Reading a Binder Interface on an N-Acetyltransferase Domain, One Mutant at a Time

The target is an N-acetyltransferase domain-containing protein, and the binder is a minibinder of 63 residues.

Target sequence: MDIRRAATVAEVVAAEHLFDNPARPEWAERFLTTAGHHLLLAYADGGPAGFVSGVETVHPDKGTEMFLYELAVDEPYRRRGIGRALVERLAALARERGCYGMWVGVDAGNDVALAAYRSAGGKDDGTCTVLTWDFASRDA
Starting binder sequence: MEEILKEAIEVSEKDPKFKWSFEILVEAYLLVAPNRTPEQLEKYIEYLMKRLKSLLEEYRKRQ

Predicted starting complex, target first:
Amino acid sequence: MDIRRAATVAEVVAAEHLFDNPARPEWAERFLTTAGHHLLLAYADGGPAGFVSGVETVHPDKGTEMFLYELAVDEPYRRRGIGRALVERLAALARERGCYGMWVGVDAGNDVALAAYRSAGGKDDGTCTVLTWDFASRDA
Amino acid sequence: MEEILKEAIEVSEKDPKFKWSFEILVEAYLLVAPNRTPEQLEKYIEYLMKRLKSLLEEYRKRQ
């Protein structure tokens, strides 16, 4: 298993089966060229098997924190420690980038995801309410 | 399948935005192909043709 940070739009598109929706090349380009945005790809059997994404959030009074945004492992490759390895690698990247910490939001009843994050060293730090504003600016 | 590719090539000659996106799909194919069995590659090509069809539909909406 090999974990690498995605560097090109083609690498992102080649891994798009791992996303909820196909990548849009222009959005992938913006992601890759925006400071603090990271996509790590895990390769197994020569192909993309999983990913983790993270965003550095800069605070005027705290410094920089990594937000783990998405984690997915392709079904055939589950239960091989790929998810844990991806989280650990993003944590390592966060330390290299000078982040003071990393956090992720997980649905309260999602015990499988919680177990995966805990196995990678995540510690429970409370709960929150998720609120959303829908501006209808996306292409469905 | 050949008709979709012919149209994609023709559109690429006149629309730089489409050309760039089409080239990304070609590059993605080249990254994936060496690591696939023939059966896996056939499925991936089918997938890429659907993606290309969607790209052509986006182009037509801009016209």

Every structure and every verdict on binding here is computed, not measured at the bench. The site on the target combines helix residues (Ala10, Glu11, Val13, Ala14, Glu16, His17, Pro25, Glu26, Tyr77) with strand and loop residues, among them Pro22, Ala23 and the stretch from Ala44 to Pro48. It therefore offers greasy patches, acidic side chains and exposed backbone.

In the starting binder, helix 2 lays Trp20, Ile24, Ala28 and Leu31 along the target's helical surface, from Pro25 to Ala10. Asn35, at the end of that helix, hydrogen-bonds to the backbone of the target's Gly46. On helix 3, Tyr47 hydrogen-bonds to the target's Glu16, and Arg51 forms a salt bridge with the same residue. Each mutant below is compared with the baseline, meaning the best design so far.

Q: In the loop after helix 2, binder Arg36 lightly contacts the target's Gly47 and Pro48. On helix 3, Gln40 has no steady contact. Would you be able to tell me whether R36M + Q40N damages the interface between this binder and the target?

A: No, it likely benefits binding, and by a large margin, so this mutant becomes the baseline. Met36 makes light contact with the target's Asp45, Gly46 and Gly47, while Asn40 hydrogen-bonds to its Tyr77. That new polar contact may help, but the two substitutions are not separated.

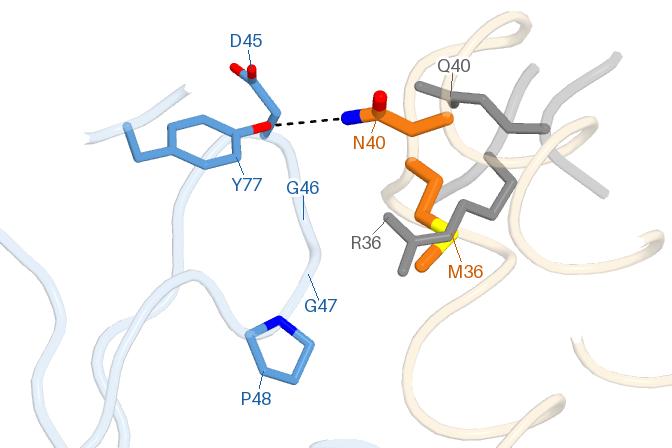
R36M and Q40N near target residues Asp45, Gly46, Gly47, Pro48 and Tyr77, with the old side chains gray, the new ones orange and the target's residues blue. Here and below, any dashes link polar atoms that lie close in one sampled model; a bond that most other predictions lack is treated as absent in the text.

Q: Binder Glu27, on helix 2, packs against the target's Ala10. We would like to know, if possible, whether the E27A variant should be considered a downgrade from the baseline.

A: No, it is predicted to be essentially a lateral move, and the baseline stays. Ala27 keeps only a slight contact with the target's Ala10. Glutamate's charge has no partner there, which may be why its loss costs so little.

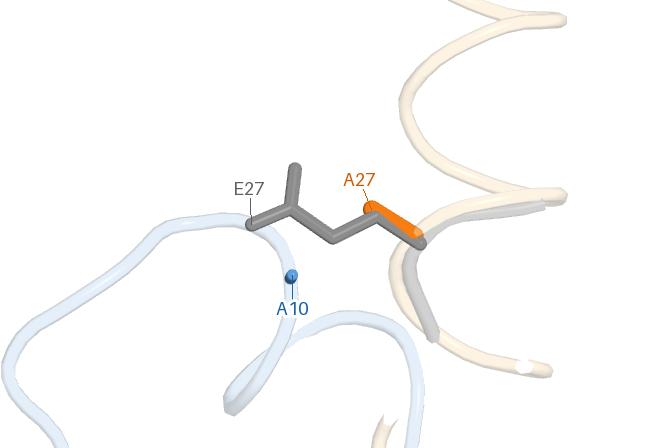
E27A beside the target's Ala10.

Q: Met36 lightly contacts the target's Asp45, Gly46 and Gly47. Arg51 pairs with the target's Glu16, packs on Pro22 and hydrogen-bonds to the backbone of Ala23. Would the M36I + R51F mutant outcompete the baseline for the target?

A: No, the prediction is that it would lose heavily, so the baseline stays. The model no longer places this binder reliably, so there are no new contacts to read. Phenylalanine has no charge to offer the target's Glu16, a likely part of the problem, though M36I changes too.

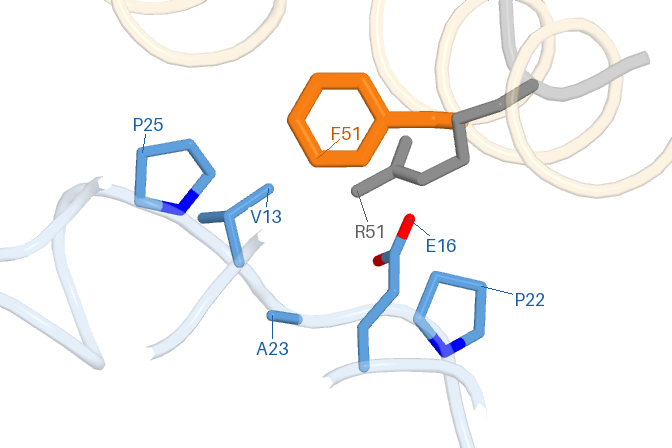
R51F, with target residues Val13, Glu16, Pro22, Ala23 and Pro25.

Q: On helix 2, Ser21 grazes the target's Pro25, Ile24 packs on Val9 and Val13, and Ala28 packs on Val13 and Ala14. Thr37, in the loop, packs on the target's Asp45. Would you be able to tell me whether S21M + I24M + A28V + T37Q damages the interface?

A: Yes, binding likely suffers, and severely; the baseline stays. Yet Met21 now packs on the target's Pro25, Met24 reaches Val9, Ala10, Val13 and Pro25, and Val28 and Gln37 keep the old contacts. Tyr44 even gains a hydrogen bond to the backbone of Ala14, while Trp20 loses its packing on Glu29. The contacts do not explain so large a drop.

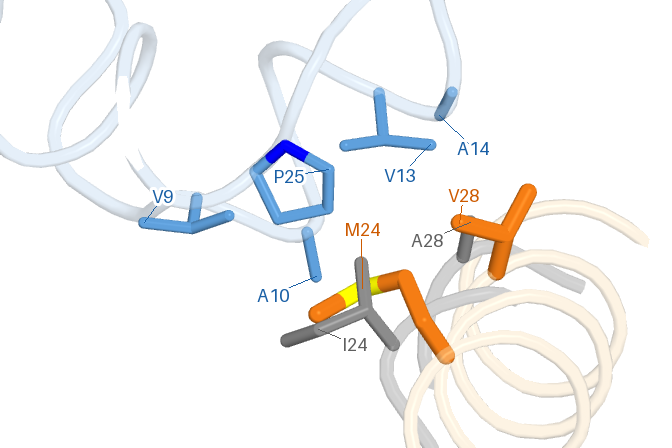
I24M and A28V against target residues Val9, Ala10, Val13, Ala14 and Pro25.

Q: Ala28 sits mid-helix against the target's Val13 and Ala14. We would like to know whether the A28M variant should be considered a downgrade from the baseline.

A: Yes, a steep predicted downgrade, and the baseline stays. No trustworthy arrangement emerges from the model. With a single substitution, the blame falls on position 28 itself: methionine is much larger than alanine and may not fit there.

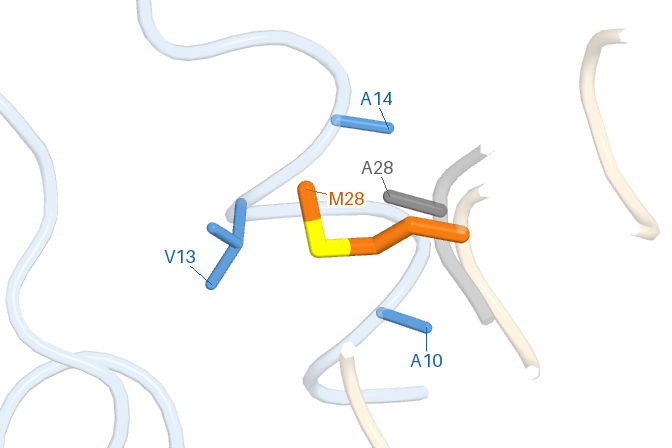
A28M, with target residues Ala10, Val13 and Ala14.

Q: Leu31, further along helix 2, packs on the target's Ala10 and Glu11. Would the L31Q mutant outcompete the baseline for the target?

A: No, it is expected to lose by a wide margin, and the baseline stays. Gln31 still packs on the target's Glu11 but not on Ala10, and Asn40 loses its hydrogen bond to Tyr77. A polar side chain is probably a poor replacement for leucine beside the nonpolar Ala10.

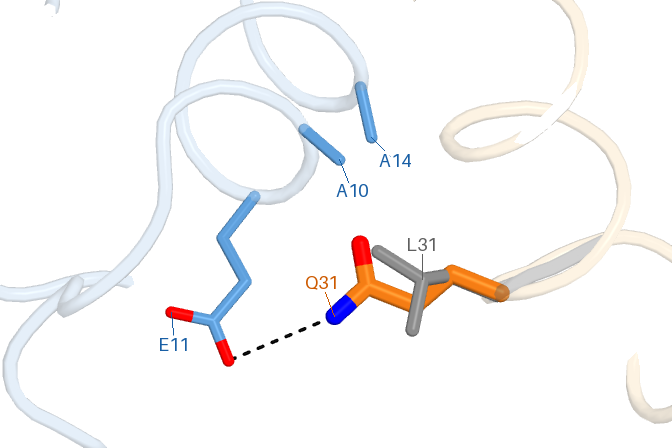
L31Q, with target residues Ala10, Glu11 and Ala14.

Q: Asn35 packs on the target's Gly46, and Met36 lightly contacts Asp45, Gly46 and Gly47. Lys17 and Lys61 have no steady contact. Would you be able to tell me whether K17E + N35H + M36L + K61A damages the interface?

A: Yes, binding likely suffers badly, and the baseline stays. The predicted complex cannot be placed with any certainty, so contacts offer no explanation, and the four substitutions cannot be told apart.

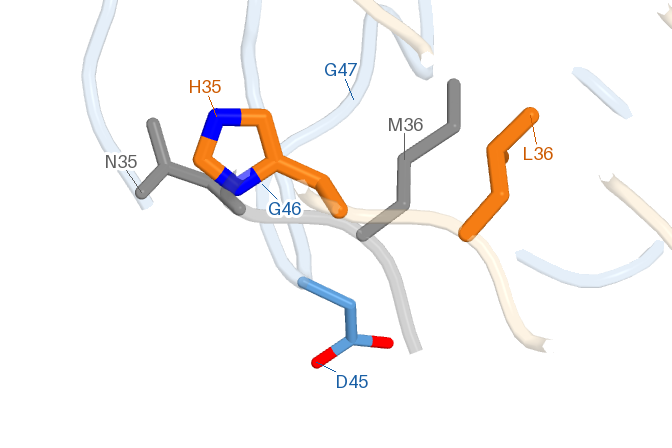
N35H and M36L near target residues Asp45, Gly46 and Gly47.

Q: Trp20 packs on the target's Pro25, Glu26 and Glu29; Ile24 packs on Val9 and Val13; Thr37 packs on Asp45; Glu39 touches nothing steadily. We would like to know whether the W20Y + I24S + T37S + E39K variant should be considered a downgrade from the baseline.

A: No, a predicted upgrade, and all four substitutions carry forward. Tyr20 keeps its packing on the target's Pro25 and Glu26 and hydrogen-bonds to Glu29. Ser24 shifts to Pro25, and the backbone of Ser37 hydrogen-bonds to the backbone of Asp45. Tyr47 gains packing on His17, Glu27 loses Ala10, and Lys39 still touches nothing. Tyrosine's hydroxyl may suit this acidic edge, but the gain belongs to the group.

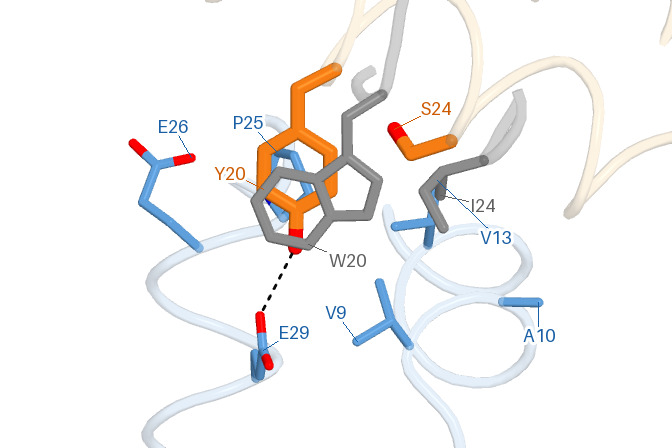
W20Y and I24S, with target residues Val9, Ala10, Val13, Pro25, Glu26 and Glu29.

Q: Tyr20 now packs on the target's Pro25 and Glu26 and hydrogen-bonds to Glu29. Ser21 grazes Pro25, Ala28 packs on Val13 and Ala14, and Leu31 packs on Ala10 and Glu11. Would the Y20F + S21G + A28G + L31R mutant outcompete the baseline?

A: No, it would plausibly lose by a large margin, and the baseline stays. The model finds no dependable placement. Two glycines probably make helix 2 more flexible, but any of the four substitutions could contribute.

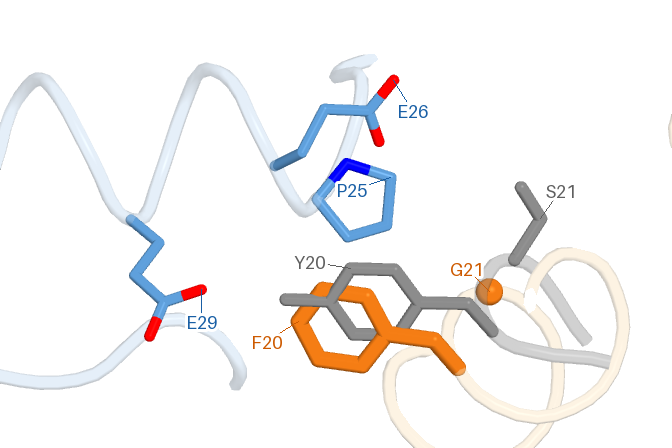
Y20F and S21G near target residues Pro25, Glu26 and Glu29.

Q: Ser21 only grazes the target's Pro25. Would you be able to tell me whether S21I, on its own, damages the interface?

A: No, it likely benefits binding, and Ile21 joins the baseline. It packs firmly on the target's Pro25, while Met36 now packs on Gly47 and Asn40 on Asp45. Isoleucine's larger nonpolar surface probably suits proline better than small, polar serine does.

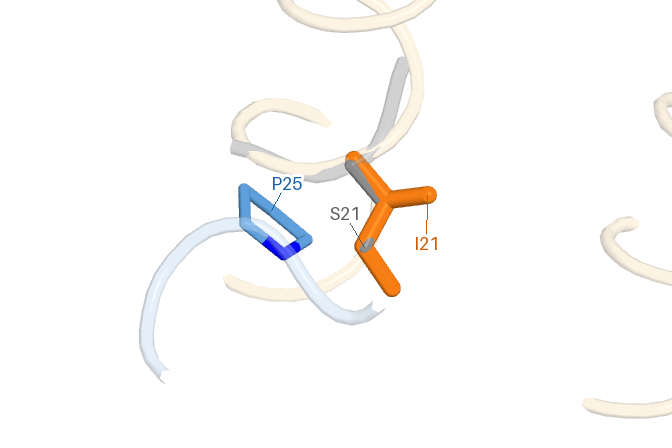
S21I beside the target's Pro25.

Q: The backbone of Ser37 hydrogen-bonds to the backbone of the target's Asp45. We would like to know whether the S37Y variant should be considered a downgrade from the baseline.

A: Yes, a severe predicted downgrade, and the baseline stays. Tyr37 itself gains plenty: packing on the target's Tyr43, Asp45, Gly46 and Gly47, and a hydrogen bond to the backbone of Ala44. But the binder shifts. Glu27 and Ala28 now pack on Ala10 and Tyr29 hydrogen-bonds to Glu16, while Leu31 loses Ala10 and Glu11 and Val32 loses Ala14. The bulk of tyrosine may force that shift.

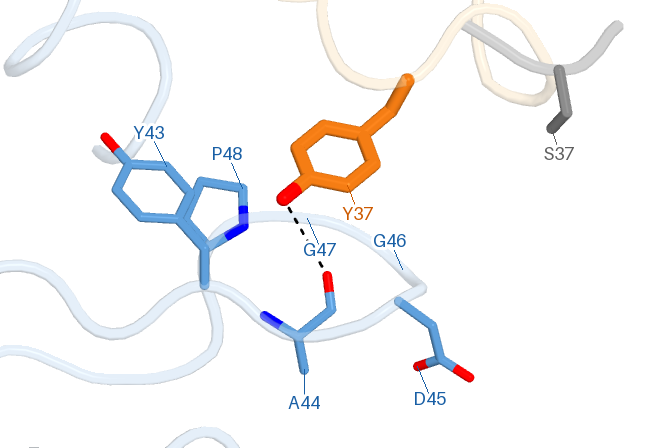
S37Y, with the old binder laid onto the new pose and target residues Tyr43, Ala44, Asp45, Gly46, Gly47 and Pro48.

Q: Ser24 packs on the target's Pro25, Ala28 on Val13 and Ala14, and Met36 on Gly47. Glu58 has no steady contact. Would the S24M + A28W + M36N + E58I mutant outcompete the baseline?

A: No, the prediction is a heavy loss, and the baseline stays. The binder adopts a different pose. Met24 packs on the target's Val9, Ala10 and Val13; Trp28 packs on Ala10, Glu11, Ala14 and Tyr43 and hydrogen-bonds to Tyr43. Asn36 loses its contact, and Ile58 makes none. Tryptophan is probably too large for alanine's place, though the substitutions come together.

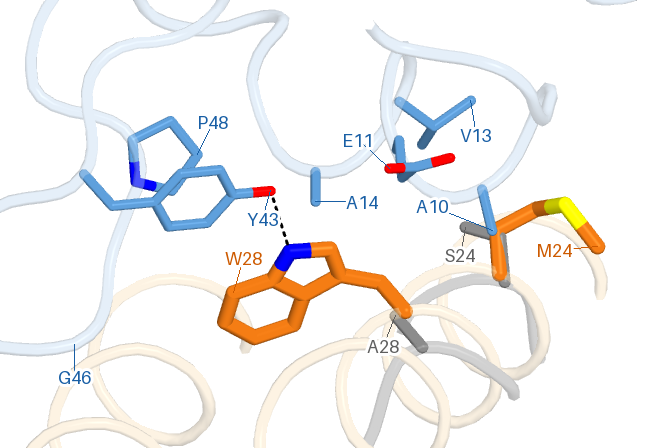
S24M and A28W, with the old binder laid onto the new pose and target residues Ala10, Glu11, Val13, Ala14, Tyr43, Gly46 and Pro48.

Q: Asn40 packs on the target's Asp45 and hydrogen-bonds to its backbone. Arg51 still holds Glu16, Pro22 and the backbone of Ala23. Would you be able to tell me whether N40M + R51L damages the interface?

A: Yes, binding likely suffers, and the baseline stays. Met40 packs on the target's Asp45, Gly47 and Tyr77 but loses the hydrogen bond. Leu51 keeps only Pro22, and Tyr47 loses its hydrogen bond to Glu16. Leucine cannot replace arginine's charge opposite glutamate, a likely share of the cost.

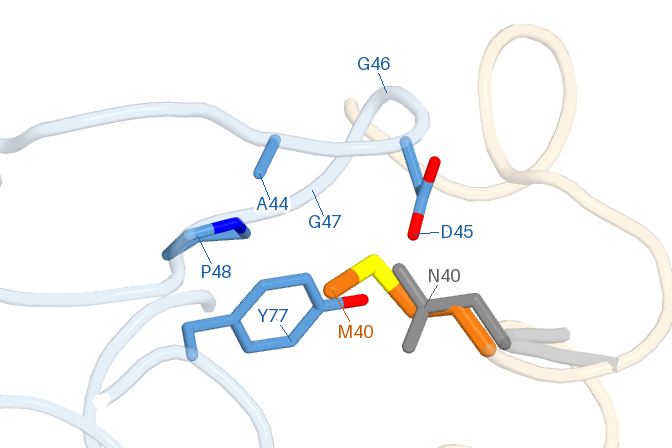
N40M, with target residues Ala44, Asp45, Gly46, Gly47, Pro48 and Tyr77.

Q: Tyr20 packs on the target's Pro25 and Glu26, Leu25 grazes Val13 and Glu16, and Tyr47 packs on Glu16 and His17 and hydrogen-bonds to Glu16. Glu58 touches nothing steadily. We would like to know whether the Y20R + L25M + Y47F + E58A variant should be considered a downgrade from the baseline.

A: Yes, a predicted downgrade, and the baseline stays. Arg20 keeps the target's Pro25 but not Glu26, and Phe47 keeps its packing but not the hydrogen bond. Met25 is as light a contact as before, Ala58 makes none, and Ser24 gains Val13. The missing hydroxyl at position 47 may matter, but no single substitution can be blamed.

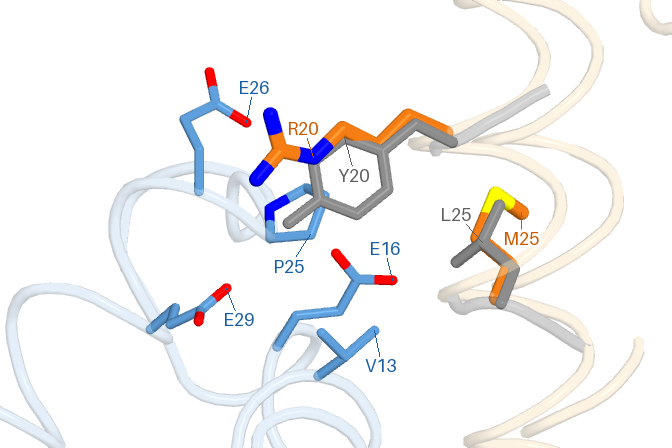
Y20R and L25M near target residues Val13, Glu16, Pro25, Glu26 and Glu29.

Q: Ile21 and Ser24 both pack on the target's Pro25, Glu27 grazes Ala10, and Asn40 packs on Asp45 and hydrogen-bonds to its backbone. Would the I21A + S24L + E27Y + N40V mutant outcompete the baseline?

A: No, it would plausibly lose by a wide margin, and the baseline stays. Leu24 gains the target's Val9 and Val13 while keeping Pro25, and Tyr27 packs on Ala10. Against that, Ala21 loses Pro25, Val40 loses the hydrogen bond, and Tyr20 loses Glu26. Alanine is probably too small to cover the proline, one possible cause among several.

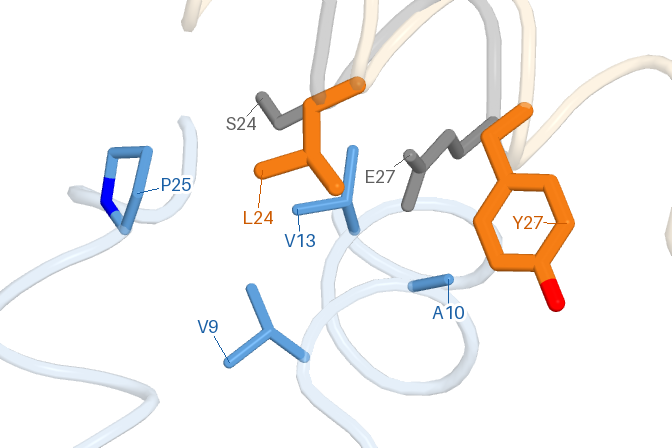
S24L and E27Y, with target residues Val9, Ala10, Val13 and Pro25.

Q: Tyr20 packs on the target's Pro25 and Glu26, Leu25 grazes Val13 and Glu16, Tyr44 grazes Ala14, and Arg51 holds Glu16, Pro22 and the backbone of Ala23. Would you be able to tell me whether Y20L + L25E + Y44D + R51K damages the interface?

A: Yes, binding likely suffers greatly, and the baseline stays. The modelled complex has no reliable pose, even though lysine keeps the positive charge at position 51. Glu25 and Asp44 add negative charge near an already acidic surface, which may repel, but the causes are not separated.

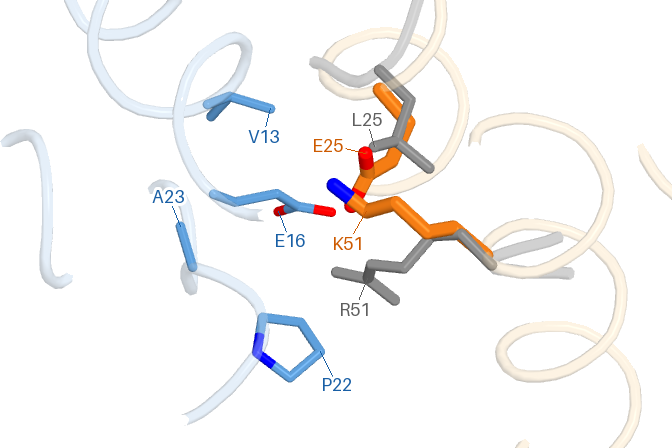
L25E and R51K, with the variant laid onto the earlier design's pose and target residues Val13, Glu16, Pro22 and Ala23.

Q: Ile21 packs on the target's Pro25. We would like to know whether the I21W variant should be considered a downgrade from the baseline.

A: Yes, a predicted downgrade, and the baseline stays. Trp21 actually gains contacts, packing on the target's Arg24 and Pro25 and hydrogen-bonding to Glu26, while Asn40 loses its packing on Asp45. Tryptophan's extra bulk may disturb the fit elsewhere; its own contacts do not explain the drop.

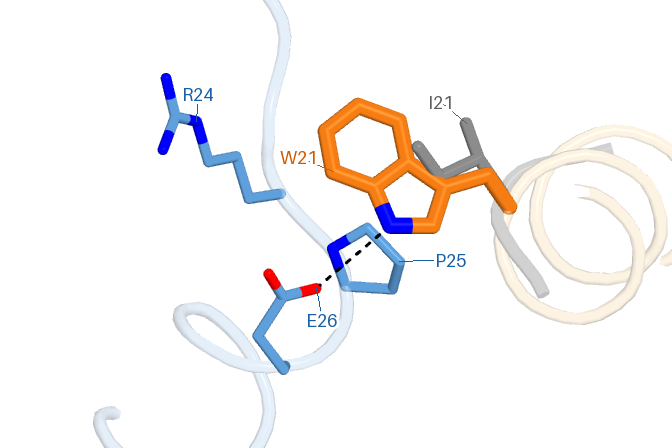
I21W, with target residues Arg24, Pro25 and Glu26.

Q: Ser24 packs on the target's Pro25, Leu31 on Ala10 and Glu11, and Tyr44 grazes Ala14. Glu58 has no steady contact. Would the S24Y + L31N + Y44L + E58M mutant outcompete the baseline?

A: No, it is expected to lose by a wide margin, and the baseline stays. The model gives no placement worth trusting. Asparagine at position 31 puts a polar group where leucine meets the nonpolar Ala10, one plausible weakness among four substitutions.

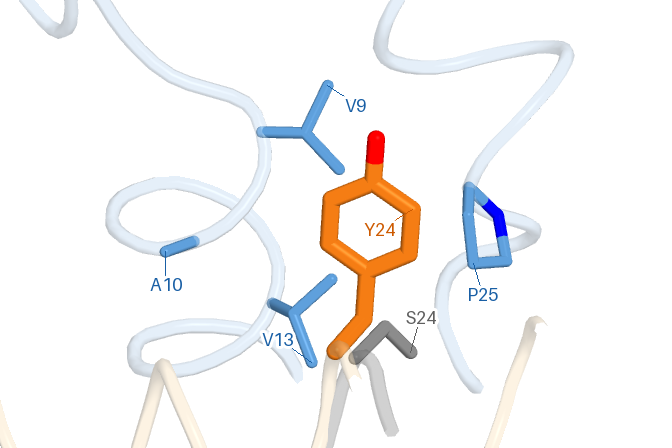
S24Y near target residues Val9, Ala10, Val13 and Pro25.

The overall best design is therefore the baseline that S21I completes. It also carries R36M, Q40N, W20Y, I24S, T37S and E39K, and it is predicted to bind far better than the starting design.

Final binder sequence: MEEILKEAIEVSEKDPKFKYIFESLVEAYLLVAPNMSPKNLEKYIEYLMKRLKSLLEEYRKRQ

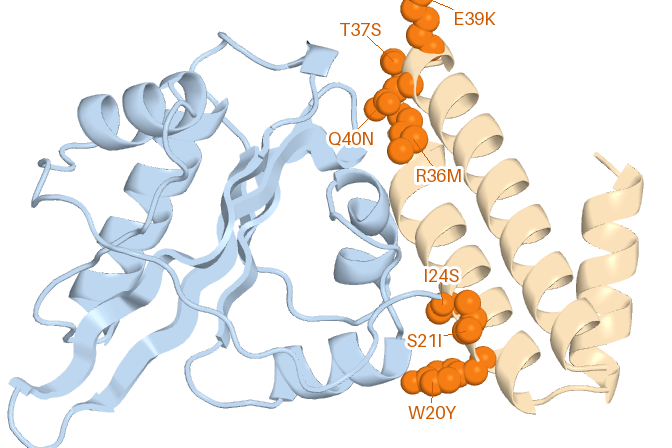
The whole final complex, with the target pale blue, the binder pale orange and the side chains that differ from the start shown as orange spheres.

What does this target want from a binder? The predictions favor a close-fitting helix 2. Position 21 calls for a mid-sized nonpolar side chain over the target's Pro25: isoleucine beats both serine and tryptophan when tested alone. Position 28 favors alanine; methionine alone fails badly, and valine, glycine and tryptophan all fall in losing groups. Position 31 favors leucine against the target's Ala10 and Glu11, since glutamine alone costs a great deal. Position 27 is more forgiving, at least of alanine.

Other preferences are less certain because the substitutions come together. Tyrosine at 20 and serine at 24 belong to the best design, and the replacements tried for them there all sit in losing groups. The same holds for methionine at 36 and for asparagine at 40, which hydrogen-bonds to the backbone of the target's Asp45. On helix 3, Tyr47 and Arg51 both engage the target's Glu16, and every mutant that replaces either one is predicted to lose.

In the loop, position 37 favors a small residue such as serine, whose backbone meets the backbone of the target's Asp45; tyrosine there shifts the whole binder. The predictions advise against bulk at 28 and 37, polar side chains at 31, and giving up the arginine at 51. They also warn against judging by contacts alone: S37Y and I21W both add contacts where they sit, yet both are predicted to bind less well.